A minibinder for the plant protein Psb28

The surface covered on Psb28, a protein associated with photosystem II, takes in a beta strand and the loop that follows it, one side of a helix, and the tail at the end of the chain. The binder has 82 residues and includes both helices and strands. Its structures, and every gain, loss or tie described here, are estimated by computation rather than measured.

Target sequence: MHEKSTPRVVMMVKPTIQFIQGMDEQTVPDVRLTKSRDGTNGMAIFSFTEPSVFDSSSVVGDITGFYMIDEEGVLQSVDVNAKFVNGKPAGIEAKYVMRTPREWDRFMRFMERYANANGLSFVKK

Starting binder: DEKIITLKLKKEKVKELQKYFKGLGVNPNDMQAYATQIGGRIVMLTLGLDKDENGDYYLTAEYKSSVDENLVKDVFKEYVVQ

Folding the sequences together gives this model.
Amino acid sequence: MHEKSTPRVVMMVKPTIQFIQGMDEQTVPDVRLTKSRDGTNGMAIFSFTEPSVFDSSSVVGDITGFYMIDEEGVLQSVDVNAKFVNGKPAGIEAKYVMRTPREWDRFMRFMERYANANGLSFVKK
Amino acid sequence: DEKIITLKLKKEKVKELQKYFKGLGVNPNDMQAYATQIGGRIVMLTLGLDKDENGDYYLTAEYKSSVDENLVKDVFKEYVVQ
Repeated sequence: MHEKSTPRVVMMVKPTIQFIQGMDEQTVPDVRLTKSRDGTNGMAIFSFTEPSVFDSSSVVGDITGFYMIDEEGVLQSVDVNAKFVNGKPAGIEAKYVMRTPREWDRFMRFMERYANANGLSFVKK
Repeated sequence: DEKIITLKLKKEKVKELQKYFKGLGVNPNDMQAYATQIGGRIVMLTLGLDKDENGDYYLTAEYKSSVDENLVKDVFKEYVVQ
């Protein structure tokens, strides 16, 4: 968000996830995010139990990737695996690997933006 | 631009946190992301669970330097020895 006054309204990109470019995923995933203690490796595992992408398409081959989109751009992964129940697509698991502190910091900025827009929480009481 | 604190855990709270980390199903030596609300915003913390040579357990939390440390401590006040 820019602090200075401008003559026009600038539209902010809403943080979103897509499996097919141009189609926003409406469901919020369960996310498991780990980082090695030396900061050289990180991994996020996104689990979608009933992703909305299957509402319009039931064919796993239509999925082109896992795209995390925010105001800074696009983070992407091809590590996307469908889960099946009784032969029908039922869920998606996506993995995003980070190999540097810079990649970790960039991903964490996306996650904070996404969480604030969608109410994602890891808190257990 | 990250800060780190290490907080000693109350003995009676250790199993609860061990279950949380175990429930994530990931390498137990790695740190885990934890989303929480601070100042009306959801922020991400990175948590580690450690044991020292005396058998005491500690929670390590990494957080952005822009986050007030006292607020981070408040998140875990029920779990840690003051």

Each design is made from the parent sequence, meaning the best one so far, and is compared with it. The first parent is the starting binder, which the calculation cannot place reliably on the target. Edits always refer to binder residues.

Design 1. A35->Q is predicted to impair binding. The edit puts a longer, polar side chain in place of a methyl group on the binder's second strand. Neither sequence settles into a dependable position on the target, so there are no contacts to explain the decline. The starting binder remains the parent.

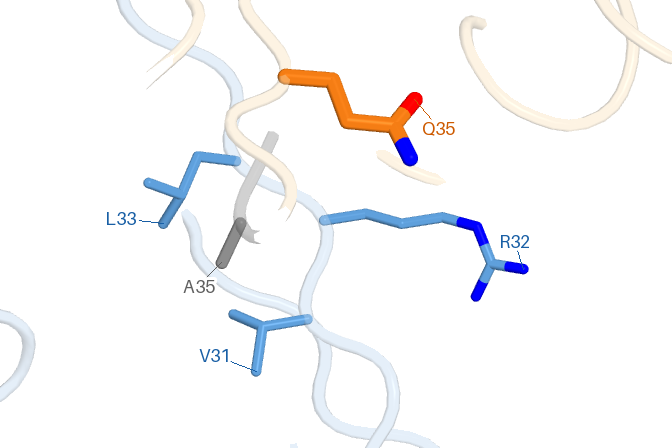
A35->Q near target V31, R32 and L33, with the earlier binder overlaid on the new pose; in the close-ups the old side chain is gray, the new one orange and the target blue. Only one of the repeated predictions is pictured each time, with dashes for its possible hydrogen bonds; some don't hold up in repeat predictions, and the text doesn't count them.

Design 2. With Q32->V/Y34->F, computed binding goes up sharply. Both edits make the second strand more hydrophobic, and the binder now has a defined place on the target. V32 grazes target L33 and T34, while F34 rests against target V123. Valine's liking for strands and the loss of polar groups that are costly to bury may both help, but the edits cannot be credited separately. This becomes the parent sequence.

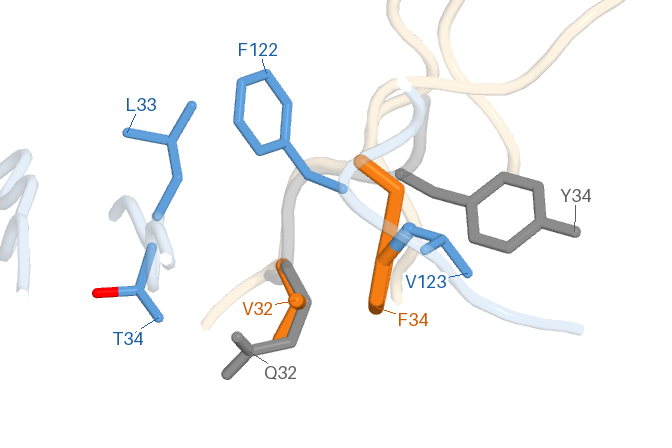
Q32->V/Y34->F with target L33, T34, F122 and V123.

Design 3. Predicted affinity is much lower with M31->W. In the parent, this second-strand methionine forms a backbone-to-backbone hydrogen bond with target K35 and lies against target K35 and R37. The variant has no reliable binding position. A rigid indole may be harder to accommodate than a flexible methionine in this particular sequence, though the contacts do not establish that. The parent is kept.

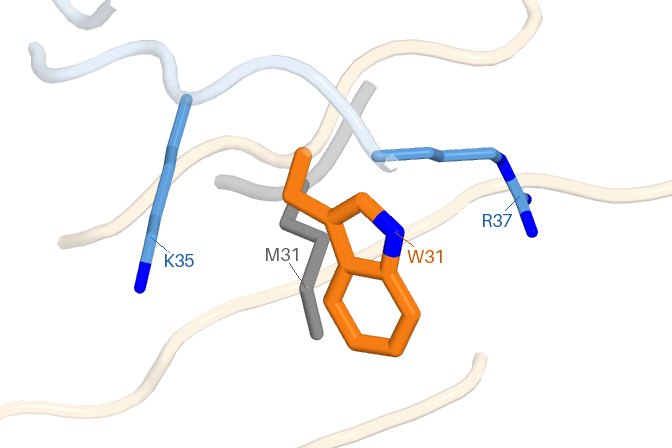
M31->W beside target K35 and R37.

Design 4. N27->D is strongly disfavored by the calculation. The edit adds a negative charge to a binder loop, at a position where neither side chain has a lasting contact with the target. Elsewhere, binder M44 gains a backbone hydrogen bond to target E112, and binder T46 settles against target K35. These gains do not explain the decline, and the edit is dropped.

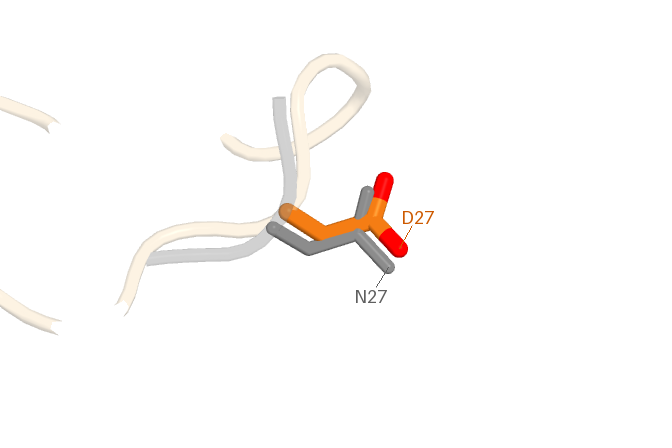
N27->D, with no target residue near enough to be drawn.

Design 5. Computed binding goes down steeply with A35->K/E62->H. In the parent, A35 makes backbone hydrogen bonds with target S121 and F122 and nestles against F122. Binder E62, on the fourth strand, forms a salt bridge with target K35. The variant cannot be placed with confidence. A long, charged side chain may crowd the backbone pairing, and histidine cannot supply glutamate's negative charge, so either edit could be responsible. Neither is kept.

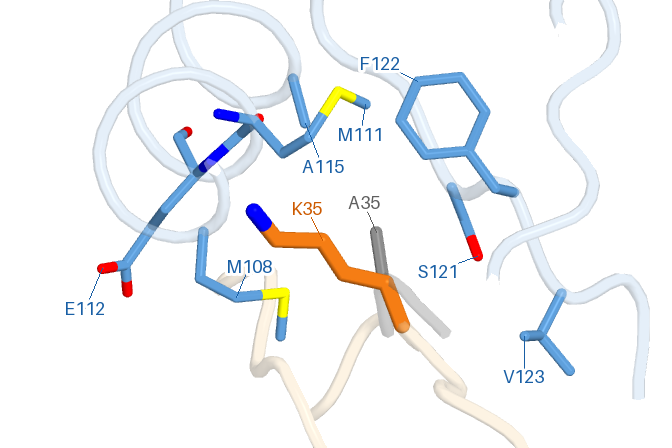
A35->K overlaid on the parent's pose, with target residues including A115, S121 and F122.

Design 6. V43->G/G48->E is predicted to impair binding severely. Both positions are on the third strand and make only glancing contact in the parent, V43 with target E112 and G48 with target R37. A glutamate near an arginine looks attractive, yet the variant has no well-defined complex. Glycine tends to destabilize strands, and position 48 may lack room for a side chain, but the pair does not distinguish these explanations. The parent stands.

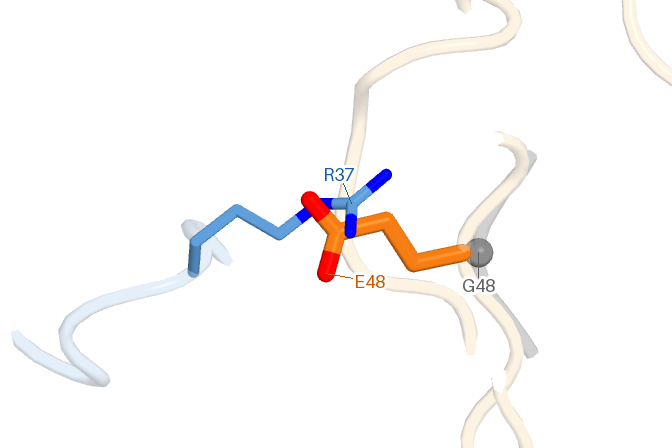
G48->E overlaid on the parent's pose, next to target R37.

Design 7. For D30->Y/I42->V, predicted affinity is lower. In the loop, Y30 keeps the aspartate's contact with target K35 and adds S36. On the third strand, V42 retains contact with target A115 and N116 and the backbone hydrogen bond to N116, but no longer reaches G119 and L120 as isoleucine does. Binder P28 and N29 rearrange the backbone bonding to target R37, and binder A35 loses its bond to target S121. The shorter side chain at 42 plausibly leaves a gap, although Y30 may also contribute. Both edits are set aside.

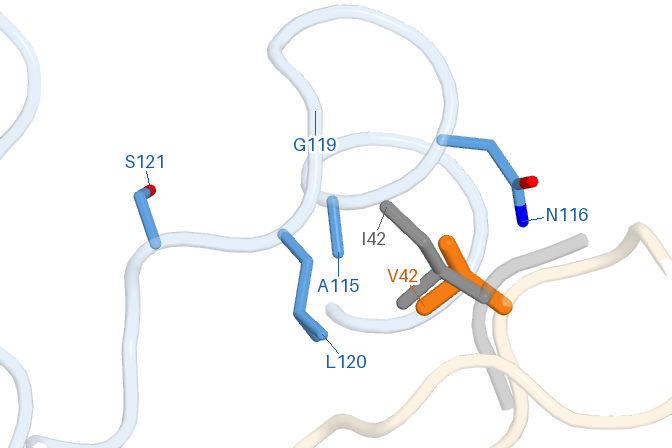
I42->V with target A115, N116, G119, L120 and S121.

Design 8. A35->R makes computed binding go down by a wide margin. The parent's alanine sits close to target S121 and F122, where the two backbones meet, and with arginine no dependable complex forms in the model. This single edit, alongside the glutamine and lysine variants, suggests that a long, polar side chain fits poorly here. Alanine stays in the parent.

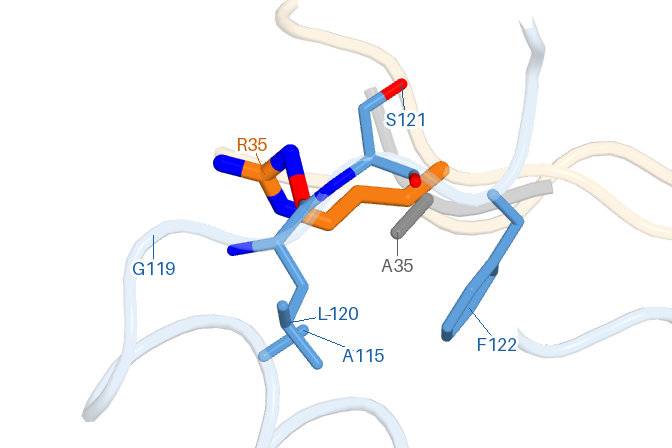
A35->R with target A115, G119, L120, S121 and F122.

Design 9. The calculation heavily disfavors V26->Y/M31->E. The parent's loop residue V26 lies against target T34, and M31 lies along target K35 and R37. The variant's position is uncertain. Glutamate complements those charges but offers less nonpolar surface to the hydrocarbon stems of lysine and arginine, while tyrosine may be too bulky for the loop. Either could matter, and the parent is unchanged.

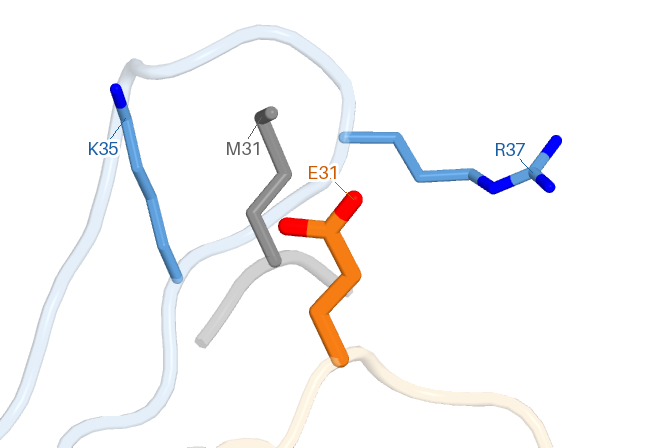
M31->E beside target K35 and R37.

Design 10. Predicted affinity is far lower for A35->Q/M44->W. In the parent, third-strand M44 fits against M108, M111 and E112 on the target helix, and A35 pairs with the target tail. The calculation finds no convincing placement for the variant. Tryptophan may be too rigid for a surface that methionine can mold to, but Q35 is already disfavored in design 1, so the effect of W44 is unresolved. Neither edit goes forward.

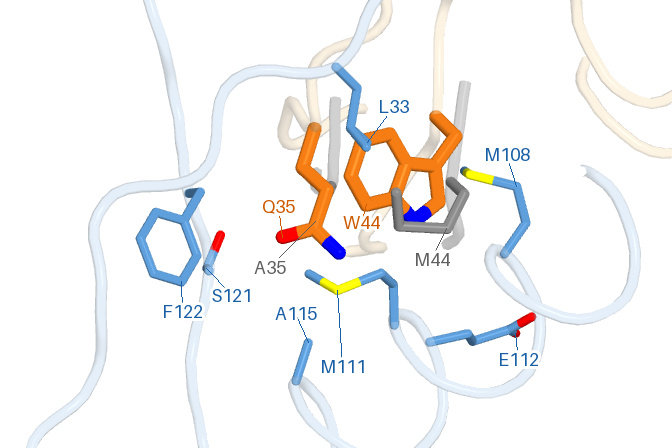
A35->Q/M44->W with target residues including M108, M111, E112, S121 and F122.

Design 11. N29->D/I42->L is predicted to impair binding greatly. The parent's loop residue N29 has a backbone hydrogen bond to target R37, and I42 covers target A115, N116, G119 and L120. The variant lacks a trustworthy binding position. Leucine matches isoleucine in size but branches differently, so shape may matter at 42. As in design 7, however, an accompanying loop edit prevents a firm conclusion. The parent is retained.

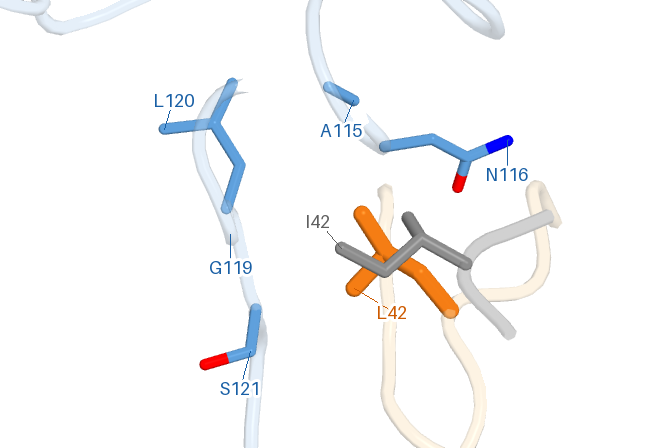
I42->L with target A115, N116, G119, L120 and S121.

Design 12. With L24->N/L49->W, computed binding goes down a long way. L24, in the binder's first helix, touches target R32 and makes a backbone hydrogen bond to it. L49, on the third strand, has a backbone hydrogen bond to target R37. No reliable complex emerges for the variant. Since both bonds involve backbone, a polar asparagine or bulky tryptophan may act indirectly, by disturbing the binder's own packing. The edits are discarded.

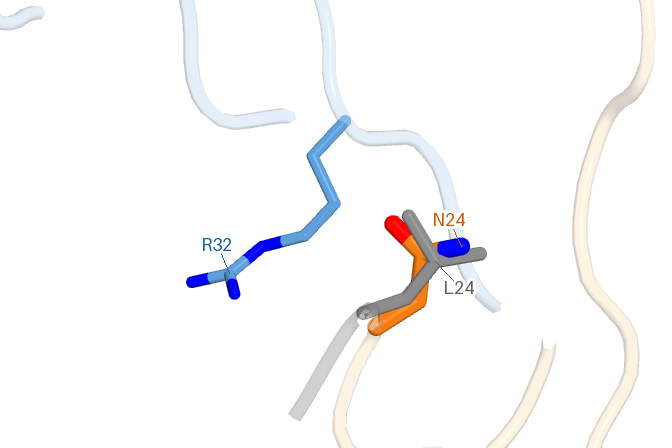
L24->N overlaid on the parent's pose, near target R32.

Design 13. V32->E is predicted to impair binding badly. The valine only brushes target L33 and T34, yet with glutamate the binder again has no settled position, as when this residue was glutamine. Valine may therefore matter more for supporting the second strand, or keeping it nonpolar, than for direct contact. The parent keeps V32.

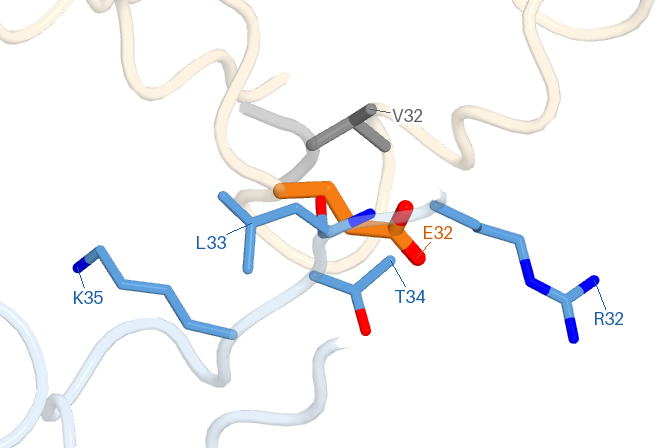
V32->E overlaid on the parent's pose, with target R32, L33, T34 and K35.

Design 14. A35->P is favored by the calculation. Proline keeps the backbone pairing with target F122 and presses against target L120 and S121, replacing alanine's hydrogen bond to S121 and side-on contact with F122. Binder Y20 and F34 now meet target F122, and binder I42 trades target L120 for S121. Proline often disrupts strands, but here its compact, nonpolar ring seems to fill the space and may hold the backbone in a useful shape. This is the new parent sequence.

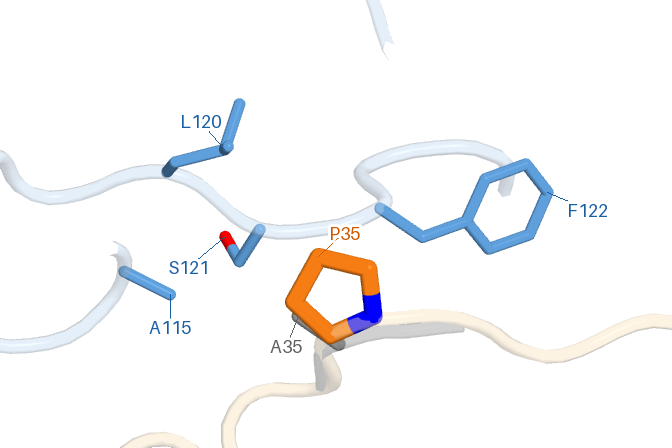
A35->P with target A115, L120, S121 and F122.

Design 15. Predicted affinity is much lower with M31->W/T46->I. In the parent, M31 still lies along target K35 and R37, and third-strand T46 just reaches target K35 and W104. The variant cannot be positioned reliably. The outcome resembles design 3, but with two edits it cannot be pinned on the tryptophan. The parent carries on unchanged.

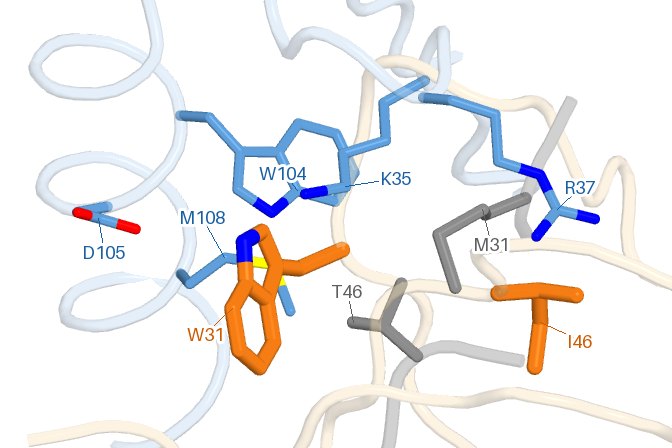
M31->W/T46->I overlaid on the parent's pose, with target K35, R37, W104, D105 and M108.

Design 16. T46->I on its own makes computed binding go down sharply. Threonine's contact with target K35 and W104 is light, but isoleucine leaves the model without a dependable complex. Both are branched residues suited to strands, so the extra bulk or the missing hydroxyl beside a lysine is the likelier cause. This edit alone could account for design 15, and it is not kept.

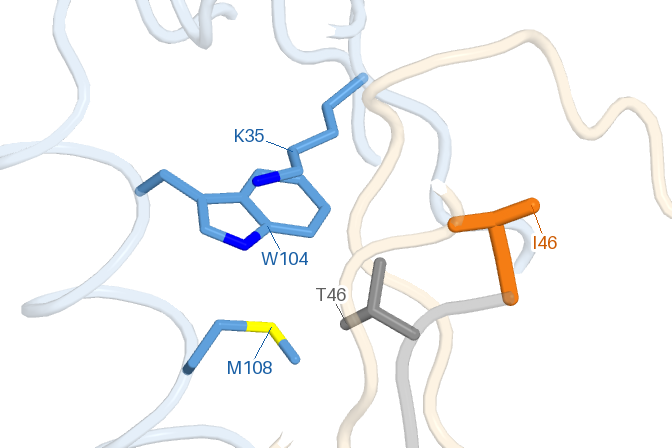
T46->I overlaid on the parent's pose, with target K35, W104 and M108.

Design 17. M44->Q/D50->L is strongly disfavored by the calculation. The parent uses these third-strand residues in different ways: M44 lies against target M108, M111 and E112, while D50 forms a salt bridge with target R37. The variant has no secure placement. It brings a polar amide to a methionine-rich patch and removes an arginine's charged partner, and either could be costly. The parent stays.

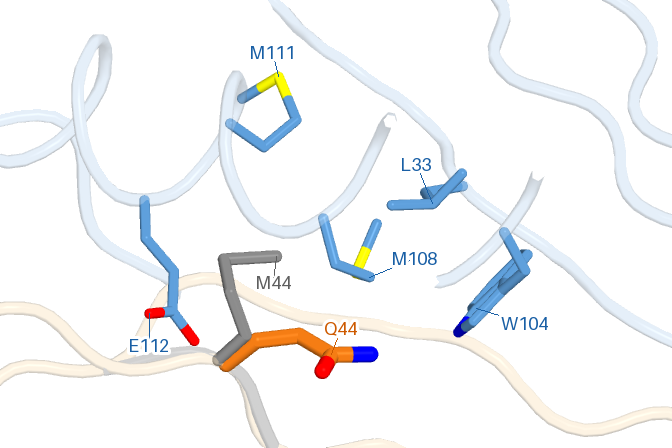
M44->Q with target L33, W104, M108, M111 and E112.

Design 18. Predicted affinity is essentially unchanged by L24->A/V43->Y. Shortening the helix residue to alanine removes its contact with target R32, while Y43 on the third strand skims target E112 just as valine does. Unless the edits offset each other, that R32 contact seems dispensable and position 43 has room for a large ring. With no gain, the parent is kept.

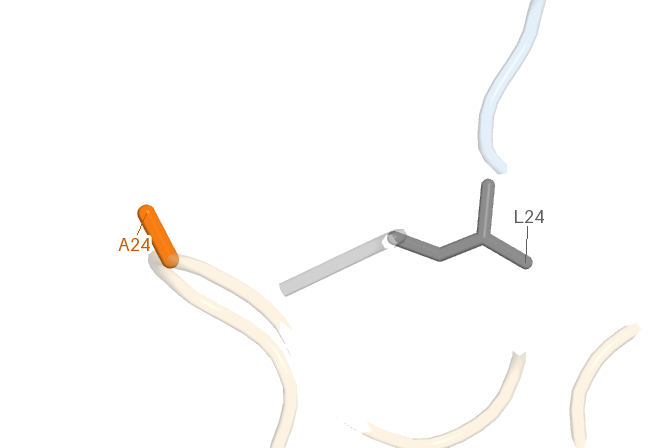
L24->A with the earlier binder overlaid on the new pose and no target residue close enough to be drawn.

Design 19. Computed binding goes up with M31->W/T36->I, both on the second strand. W31 preserves methionine's backbone pairing with target K35 and its contacts with K35 and R37, and adds a hydrogen bond to the R37 backbone. I36 lightly touches target S121 and F122, where threonine has no persistent contact. Binder L24 leaves target R32 to pair with the L33 backbone and meet F122, binder V26 takes up the R32 contact, and binder E2 is no longer close to the like charge of target D105. Given designs 3 and 15, tryptophan's value appears to depend on its surroundings, perhaps P35, I36 or both. Neither edit is tested alone on this parent, and both are kept.

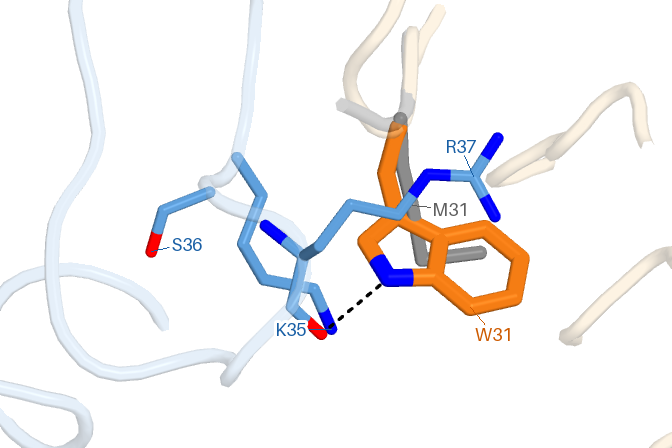
M31->W with target K35, S36 and R37.

Design 19 is the best overall, carrying M31->W/Q32->V/Y34->F/A35->P/T36->I, all on the second strand. Its predicted affinity is far higher than that of the starting binder, and its interface is modelled with confidence.

Final binder: DEKIITLKLKKEKVKELQKYFKGLGVNPNDWVAFPIQIGGRIVMLTLGLDKDENGDYYLTAEYKSSVDENLVKDVFKEYVVQ

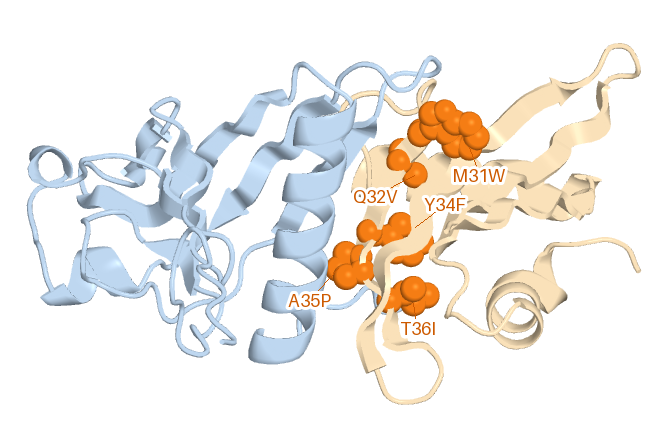
The whole final complex, with the target pale blue, the binder pale orange and the side chains that differ from the start as orange spheres.

The predictions favor a binder whose second strand pairs with both the target's strand and its tail. Binder W31 and A33 bond to the backbone of target K35 and L33, and P35 to that of F122. Position 32 does best with valine, and position 35 with something compact and nonpolar, proline ahead of alanine. Tryptophan at 31 is favored only in the company of P35 and I36.

Around this pairing, the modelled interface relies on nonpolar side chains. Binder Y20, L24 and F34 gather at target F122, and A33 sits against target L33, W104 and M108. Binder M44 covers target M108 and M111, I42 fits beside target A115 and N116, and V26 reaches target R32, T34, M43 and I45. Complementary charges complete it: binder E62, D50 and E78 pair with target K35, R37 and K124 respectively, and binder R41 and K64 with target E112. These roles rest mainly on the modelled contacts, since none of these positions is edited alone.

The calculation argues most directly against long polar side chains at binder position 35, glutamate at 32, aspartate at 27 and isoleucine at 46. Replacing I42, M44, D50 or E62 is also disfavored, though only in paired edits. Light contact is no assurance that a position is free to change, as V32 and T46 show. The predictions favor keeping the backbone pairing intact and fitting close, mostly nonpolar side chains around it.